# Mutating a minibinder against an ArsR-type domain protein

The starting design is a 66-residue minibinder that lays its second strand alongside a strand of its target, an HTH arsR-type domain-containing protein.

Target sequence: MELEQRVAELERRLTALERQDRESPRLGDGDFWALNGLKQQLADVGEAAADGGVLFTGAVRLPTGEQYEWQYGALTGALLEEEGTGDEERPDDASATADSLAALGHPVRLRLLREILGGRRTAAELAALDAVGTTGQIYHHLRQLTGAGWLHTAGRGRYEVSAARVVPLLVVLAAARP

Starting design: MRRVRLSEIFNLEGEQLLRVRRPEDGRVYNILMDPDGEVLFATINGDPDELLDDPEVIAAARRVLR

Predicted starting complex, target first:
């Protein structure tokens, strides 16, 4: 049917045009839209941003249905300075960052974090997993993650990734790949 | 009461912008934090581009951050 085919073709074209009108500028593979946006912001700051900076962002939906969006930007100079220091005689200003990263440096702890993001939030649920160790070892791992600020207790023996650290955790997991 | 529009802000000074929605809560939190993690502005189920310096809203946002 020539008429029916023409109507279907026109409807397809209209849908495509309506989609384009609602989207931001079209980007292809290899477009650096996020990098270009960062470079514009750095230029707007001027000489204070001469050494550049970093930008991290995420928009995620976890298997639990929870949704997180997060953005963080910082200049290179600020990141190369030790945090919280006007006093160079405080060597443990960098130790909180190191402790936070060290807590992630264990395959069982990474597995536990992924499972918690997926909805297994009690030690009992986590102990039912294969190859995560004894119940006692799991409590030890959870204590280390909580002490490093990746987890908090949410009452009734439940653990959750802190809301402000969900996207940062995913960024670290992605960036740490060799 | 002060306010800030998110659509007009791109900050490279270590501030954090966080948006949270949990199915159980039924609320959408929009939170701007300073580099130390203190909540500066927030809104709950309001205009996602306009955050407020309202003490009750800030206290609710802090509870989400725990």
């Amino acid at each position: 049917m020539e008429l029916e085919q023409r109507v279907a073709e026109l409807e397809r074209r209209l849908t495509a045009l309506e989609r384009q009108d609602r989207e931001s500028p079209r980007l292809g593979d290899g477009d650096f839209w996020a990098l270009n946006g960062l470079k514009q912001q750095l230029a707007d700051v001027g000489e204070a941003a001469a050494d550049g900076g970093v930008l991290f962002t995420g928009a995620v939906r976890l298997p639990t249905g929870e949704q997180y969006e997060w953005q963080y930007g910082a200049l290179t100079g600020a990141l190369l300075e030790e945090e919280g220091t006007g006093d160079e005689e405080r060597p443990d200003d960098a130790s909180a960052t190191a402790d936070s990263l060290a807590a992630l440096g264990h395959p069982v702890r990474l597995r536990l974090l992924r499972e918690i993001l997926g909805g297994r939030r009690t030690a009992a649920e986590l102990a039912a997993l294969d190859a995560v160790g004894t119940t006692g070892q799991i409590y030890h791992h959870l204590r280390q993650l909580t002490g490093a600020g990746w987890l908090h207790t949410a009452g009734r023996g439940r653990y959750e990734v802190s809301a402000a650290r969900v996207v940062p955790l995913l960024v670290v997991l992605a960036a740490a790949r060799p | 009461m002060r306010r800030v529009r998110l659509s007009e802000i791109f900050n490279l000074e270590g501030e954090q912008l966080l948006r949270v929605r949990r199915p159980e809560d039924g609320r959408v939190y929009n939170i701007l934090m300073d580099p130390d993690g203190e909540v500066l502005f927030a809104t709950i189920n309001g205009d996602p581009d306009e955050l407020l310096d309202d003490p009750e809203v800030i206290a609710a946002a802090r509870r989400v951050l725990r």

All structures and effects described here come from computational prediction and assessment of the interface, not from measurement.

Binder Leu17, Arg19 and Arg21 form backbone hydrogen bonds with target Gln71, Glu69 and Gln67. In the preceding loop, binder Leu12 nestles among target Leu38, Gln41, Leu42, Gly73 and Leu75. Each candidate is made from the incumbent, the best design so far, and its mutations carry forward only if it takes that place.

## F10G, L18F and R21S

Binder Phe10 grazes target Gln41, Leu18 rests against target Trp70, Ala163 and Ala164, and Arg21 pairs with the target backbone. What do F10G, L18F and R21S do together?

Predicted binding is stronger, and this candidate becomes the incumbent. Phe18 lies against target Trp70 and Ala164, Ser21 keeps the backbone bond, and Gly10 has no lasting contact. Binder Asn11 gains hydrogen bonds to target Gln41 and Gln71. Aromatic packing or a more flexible loop may help, but no mutation can be credited alone.

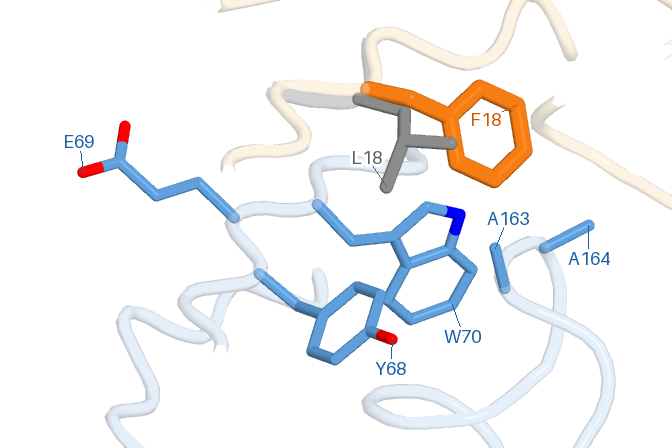
L18F near target Trp70, Ala163 and Ala164, with the old side chain gray, the new one orange and target residues blue. Dashes in these pictures mark polar contacts in a single prediction; the discussion ignores those that don't recur across predictions.

## Q16A, R22P and V64L

Binder Gln16 hydrogen-bonds to target Trp70, Arg22 forms a salt bridge with target Glu66, and Val64 brushes target Ala163. How do Q16A, R22P and V64L fare?

Predicted binding is much weaker, and the binder cannot be placed reliably. Alanine and proline lack the groups that make those polar contacts, and proline may also distort the loop.

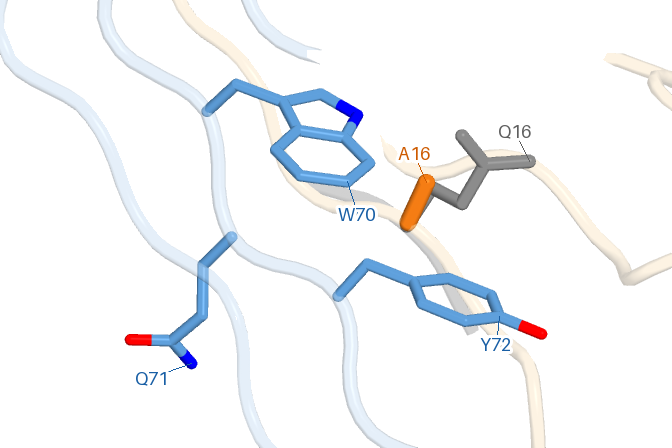
Q16A beside target Trp70, Gln71 and Tyr72.

## G14E, R19Y and L65W

Binder Gly14 bonds to the backbone of target Gly73, Arg19 forms a salt bridge with target Glu69, and Leu65 sits against target Ala163 and Ala164. What follows from G14E, R19Y and L65W?

The result is far weaker predicted binding, with no dependable binding arrangement. Tyrosine cannot supply the salt bridge, while glutamate and tryptophan may crowd places where the backbones approach closely.

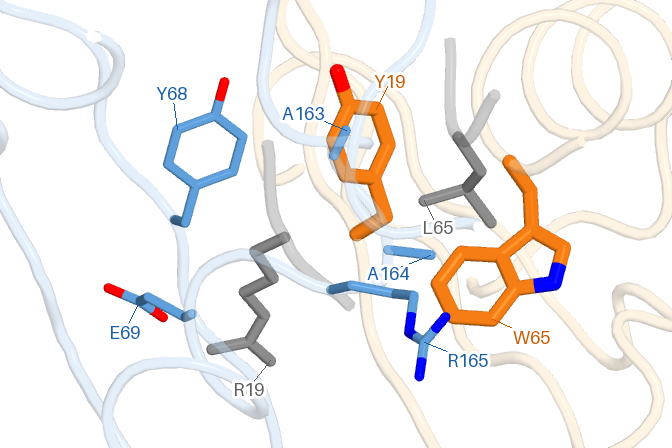
R19Y and L65W laid onto the incumbent's pose, near target Glu69, Ala163 and Ala164.

## E15F and V64T

Binder Glu15 skims target Gln71, Tyr72 and Gly73, and Val64 only just reaches target Ala163. What is the effect of E15F and V64T?

Predicted binding strengthens, and both mutations join the incumbent. Phe15 and Thr64 make the same faint contacts as their predecessors, so contacts do not explain the gain.

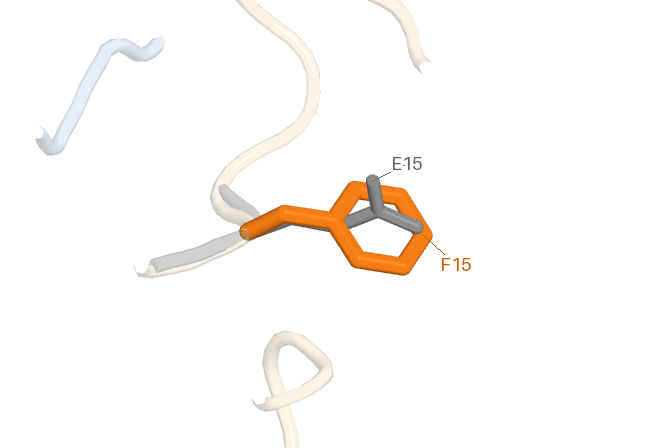
E15F, with no target residue close enough to be drawn.

## F18L, S21R and T64V

Binder Phe18 contacts target Trp70 and Ala164, Ser21 pairs with target Gln67, and Thr64 grazes target Ala163. What happens when F18L, S21R and T64V restore the starting residues?

This candidate is predicted to bind more weakly. Leu18 touches target Ala163 and Ala164 but misses Trp70, while Arg21 adds packing against target Gln67. Binder Gln16, Arg22 and Leu65 each lose a packing contact, suggesting that the phenyl ring may help seat the wider interface.

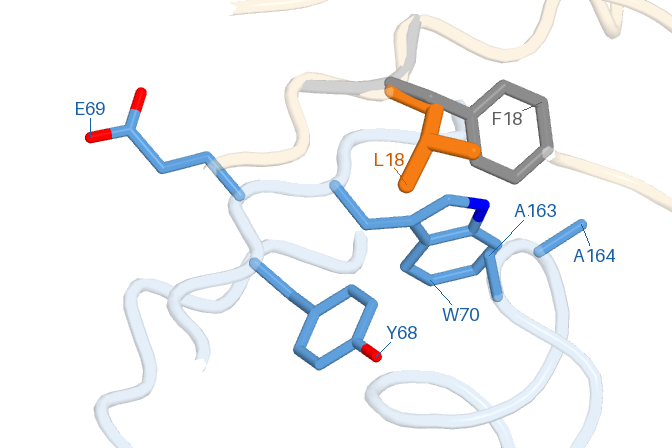
F18L beside target Trp70, Ala163 and Ala164.

## N11Y and S21Q

Binder Asn11 hydrogen-bonds to target Gln41 and Gln71, and Ser21 to the backbone of target Gln67. How do N11Y and S21Q compare?

Predicted binding is weaker. Tyr11 leans on target Gln41 and gains a backbone bond to target Gly73, and Gln21 keeps the strand pairing. The new contacts probably do not repay the loss of asparagine's two hydrogen bonds.

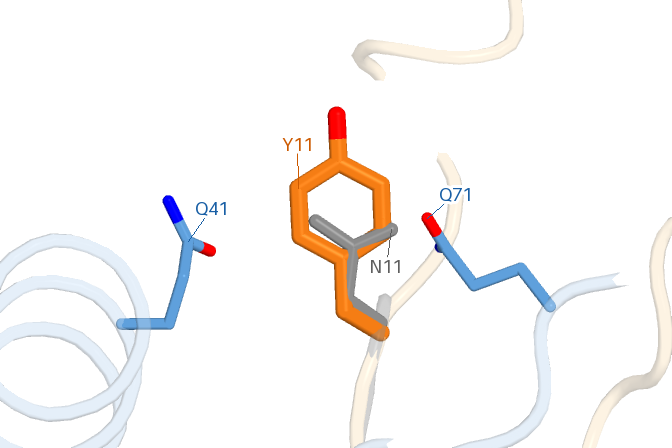
N11Y with target Gln41 and Gln71.

## L12V, G14S and R19S

Binder Leu12 sits among the target's leucines, Gly14 bonds to target Gly73, and Arg19 pairs its charge with target Glu69. Where do L12V, G14S and R19S lead?

They give much weaker predicted binding and an uncertain placement. Valine's shorter reach, the loss of glycine's backbone freedom and the missing positive charge could each contribute.

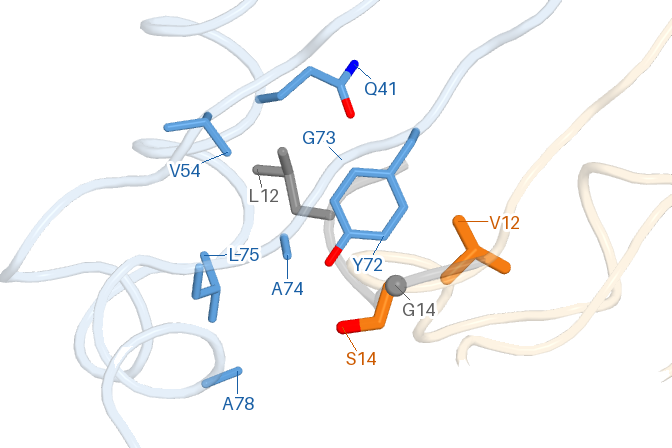
L12V and G14S laid onto the incumbent's pose, near target Gln41, Gly73 and Leu75.

## F18L and S21R

Binder Phe18 meets target Trp70 and Ala164, and Ser21 bonds to target Gln67. What do F18L and S21R do with binder Thr64 retained?

Predicted binding weakens sharply. Leu18 keeps both partners and Arg21 adds packing against target Gln67, but binder Leu65 loses its packing on target Ala163 and its backbone bond to Ala164. Binder Gln16 also leaves target Tyr72. The Phe18 and Ser21 pair therefore seems to support contacts elsewhere. Since the same mutations cost less alongside T64V, threonine is not clearly an asset.

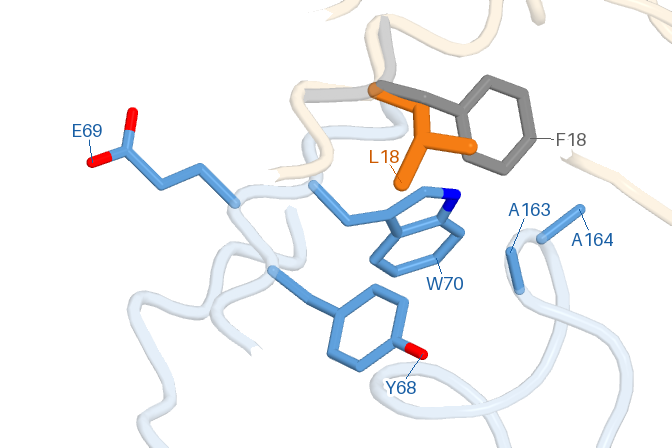
F18L near target Tyr68, Trp70 and Ala164.

## L17K and F18E

Binder Leu17 pairs with the backbone of target Gln71, and Phe18 covers target Trp70 and Ala164. What if L17K and F18E put charges here?

Binding is predicted to be far weaker. Lys17 keeps the backbone bond, but Glu18 touches only target Trp70, and binder Leu65 loses its bond to target Ala164. A carboxylate is probably costly to strip of water against this nonpolar surface.

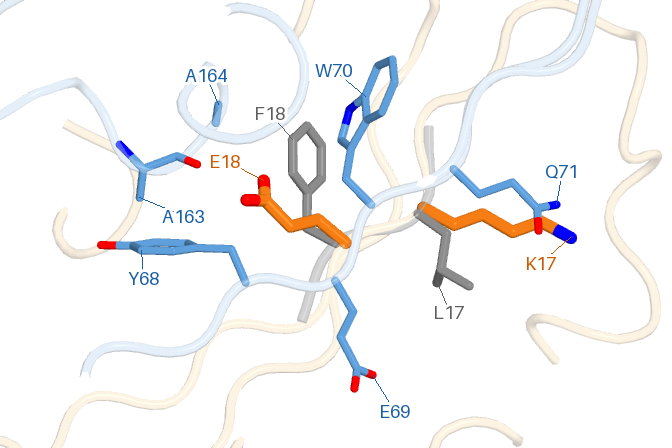
F18E and L17K near target Trp70, Gln71 and Ala164.

## L17A and V20I

Binder Leu17 meets target Gln71 through its backbone, while Val20 rests on target Tyr68. How does the design respond to L17A and V20I?

Its predicted binding is much weaker. Both contacts persist, and only binder Leu65's packing on target Ala163 disappears, which explains little. Alanine may support the strand less well, or isoleucine may shift its seating.

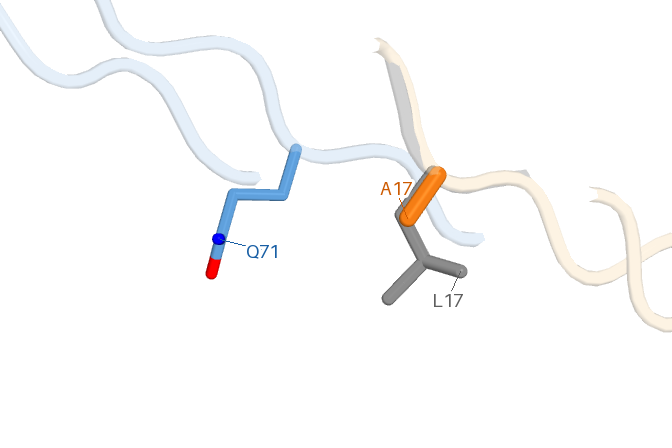
L17A beside target Gln71.

## L12N, F18L and S21R

Binder Leu12 fills the patch around target Leu42, Phe18 lies on target Trp70, and Ser21 pairs with target Gln67. What comes of L12N, F18L and S21R?

Far weaker binding is predicted, and no trustworthy pose emerges. Polar asparagine likely suits the leucine patch poorly, but the other two mutations already cause a large loss without it.

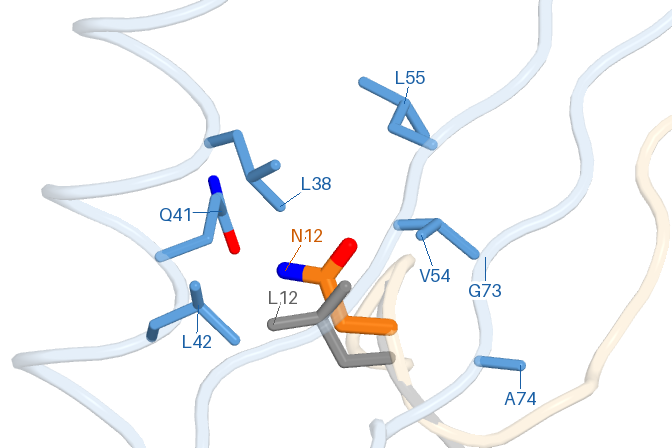
L12N among target Leu38, Gln41 and Leu42.

## L12D and E13G

Binder Leu12 contacts target Leu38, Leu42 and Leu75, among others, whereas Glu13 merely brushes target Gly73. What do L12D and E13G change?

Predicted binding becomes much weaker. Asp12 only skims target Val45 and Leu75, Gly13 makes little contact, and binder Asn11 loses both hydrogen bonds. The likely cause is a charge that the hydrophobic patch cannot accommodate, perhaps compounded by a looser loop.

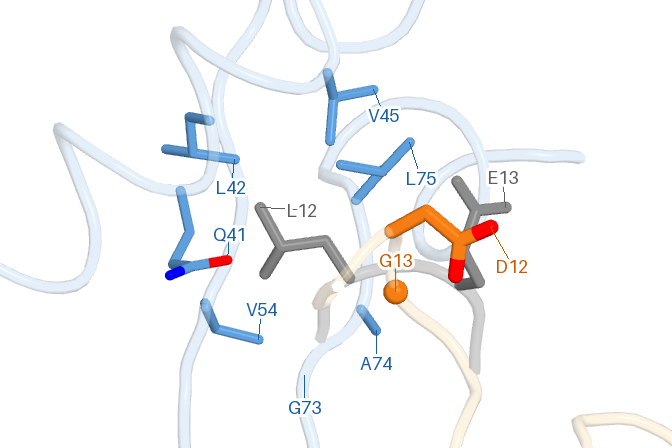
L12D and E13G near target Leu42, Val45, Gly73 and Leu75.

## F18D and V20L

Binder Phe18 and Val20 lie against target Trp70 and Tyr68, respectively. How do F18D and V20L turn out?

The candidate has far weaker predicted binding, and its position on the target is unresolved. As with glutamate, an acid in place of the ring is a plausible cause, though Leu20 may share the blame.

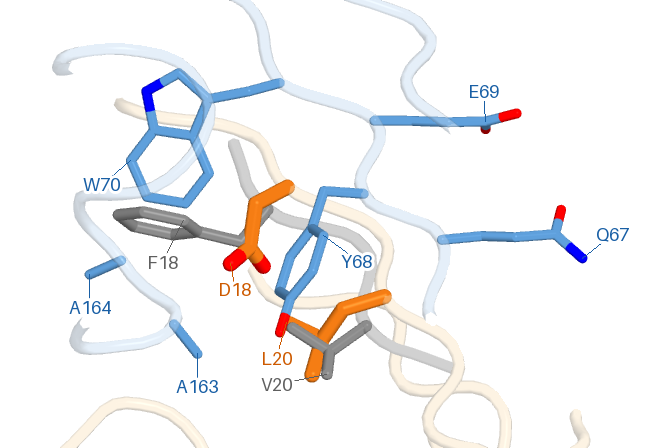
F18D and V20L with target Tyr68, Trp70 and Ala164.

## F15L and R19K

Binder Phe15 lightly touches target Gln71, Tyr72 and Gly73, and Arg19 holds the salt bridge to target Glu69. What results from F15L and R19K?

Predicted binding weakens. Leu15 stays peripheral and Lys19 preserves the salt bridge, packing and backbone bond, so the contacts offer no explanation. Keeping the same chemical class does not guarantee the same result.

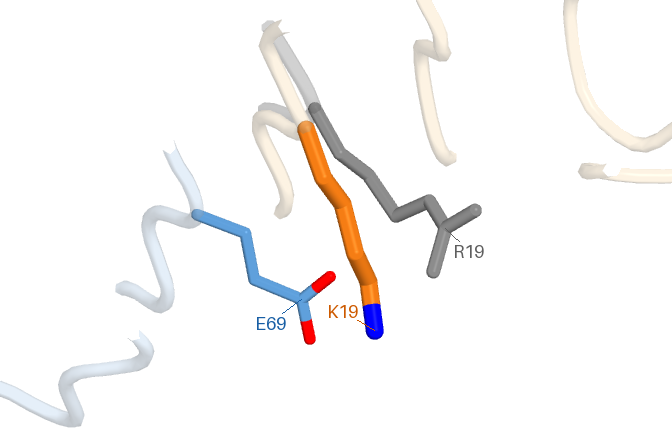
R19K beside target Glu69.

## E13I, V20I and P23W

Binder Glu13 grazes target Gly73, Val20 contacts target Tyr68, and Pro23 rests on target Gly65 and Glu66. Which way do E13I, V20I and P23W move the prediction?

They move it toward weaker binding. Ile13 packs broadly, including against target Gln41, Val45 and Leu75, but binder Leu12 loses its packing on target Leu38 and Gln41. Ile20 keeps its partner, while Trp23 retains only target Glu66. Ile13 may gain its contacts at its neighbour's expense.

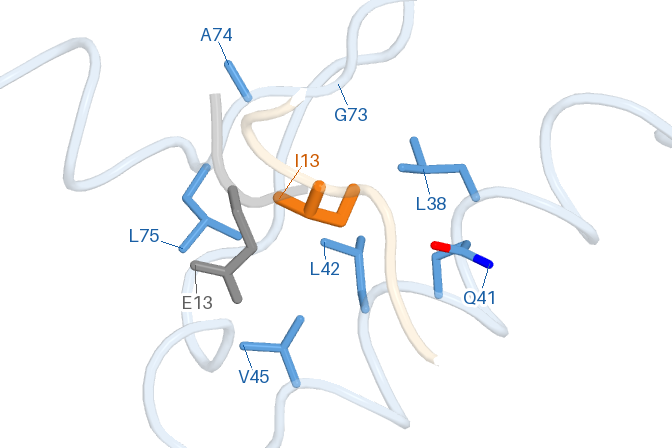
E13I near target Gln41, Val45 and Leu75.

## R19A and R66E

Binder Arg19 pairs with target Glu69, and the backbone of Arg66 hydrogen-bonds to target His152. What happens with R19A and R66E?

Weaker binding is predicted. Ala19 keeps the backbone bond and packing but has no salt bridge, and Glu66 only brushes target His152, Ser162 and Ala163. Either lost polar interaction could account for the decline.

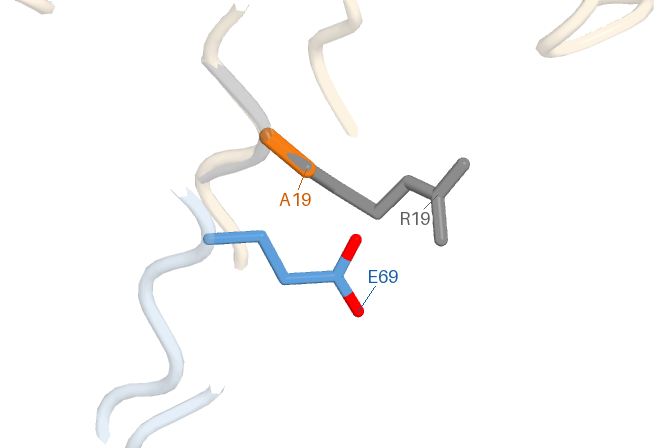
R19A with target Glu69.

## F15D and L17S

Binder Phe15 skirts target Gln71, Tyr72 and Gly73, and Leu17 bonds to the backbone of target Gln71. What effect do F15D and L17S have?

Predicted binding is far weaker. Both positions keep their contacts, yet binder Leu12 loses packing against target Gly73 and Leu75, and Asn11 loses its bond to target Gln41 while gaining other contacts. Small polar residues here may reshape the loop.

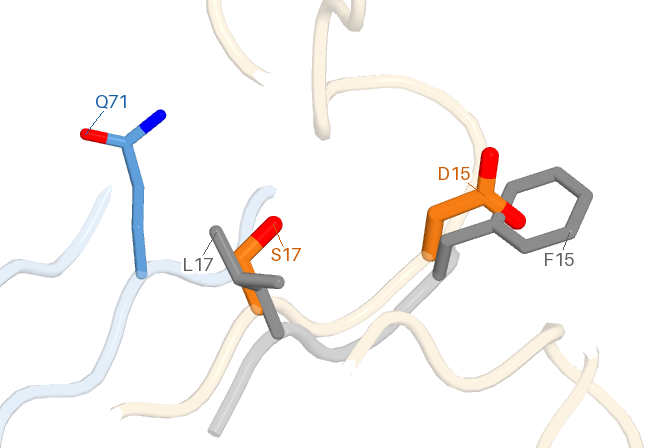
L17S and F15D with target Gln71.

## N11L and S21R

Binder Asn11 links target Gln41 and Gln71 by hydrogen bonds, and Ser21 pairs with target Gln67. How do N11L and S21R perform?

The pair weakens predicted binding. Leu11 lies against target Gln41, Leu55 and Gln71, and Arg21 adds packing on target Gln67. As with tyrosine, packing seems a poor substitute for asparagine's hydrogen bonds, although S21R may also contribute.

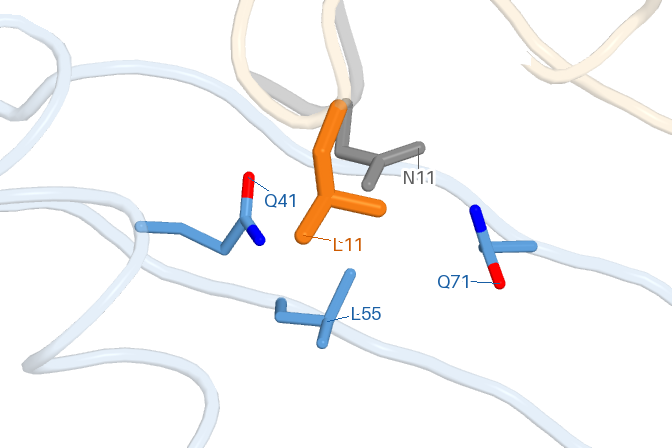
N11L among target Gln41, Leu55 and Gln71.

## The final design and what the target favors

The best design carries F10G, E15F, L18F, R21S and V64T. Its predicted binding is much stronger than the starting design's, and its interface is modelled with confidence.

Final design: MRRVRLSEIGNLEGFQLFRVSRPEDGRVYNILMDPDGEVLFATINGDPDELLDDPEVIAAARRTLR

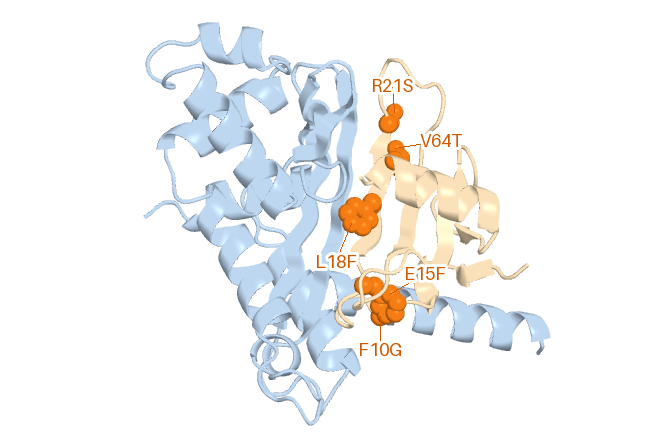
The final complex, with the target pale blue, the binder pale orange and side chains that differ from the start as orange spheres.

The predictions favor a binder whose backbone pairs with target Gln67, Glu69, Gln71, Gly73 and Leu75. Side-chain preferences are less certain, because every candidate combines mutations. Nonpolar contact is carried by binder Leu12 in the target's leucine patch, aromatic Phe18 on target Trp70 and Ala164, compact Val20 on target Tyr68, and Leu65 on target Ala163 and Ala164. Favored polar partners are binder Asn11 for target Gln41 and Gln71, Gln16 for target Trp70, and Arg19 for target Glu69.

The predictions also favor keeping binder Gly14 and Ser21 small, and retaining Phe15 and Leu17 despite their sparse side-chain contact. They disfavor acidic residues at binder positions 12 and 18, small residues at 17, and added packing that displaces Leu12 or sacrifices the hydrogen bonds of Asn11.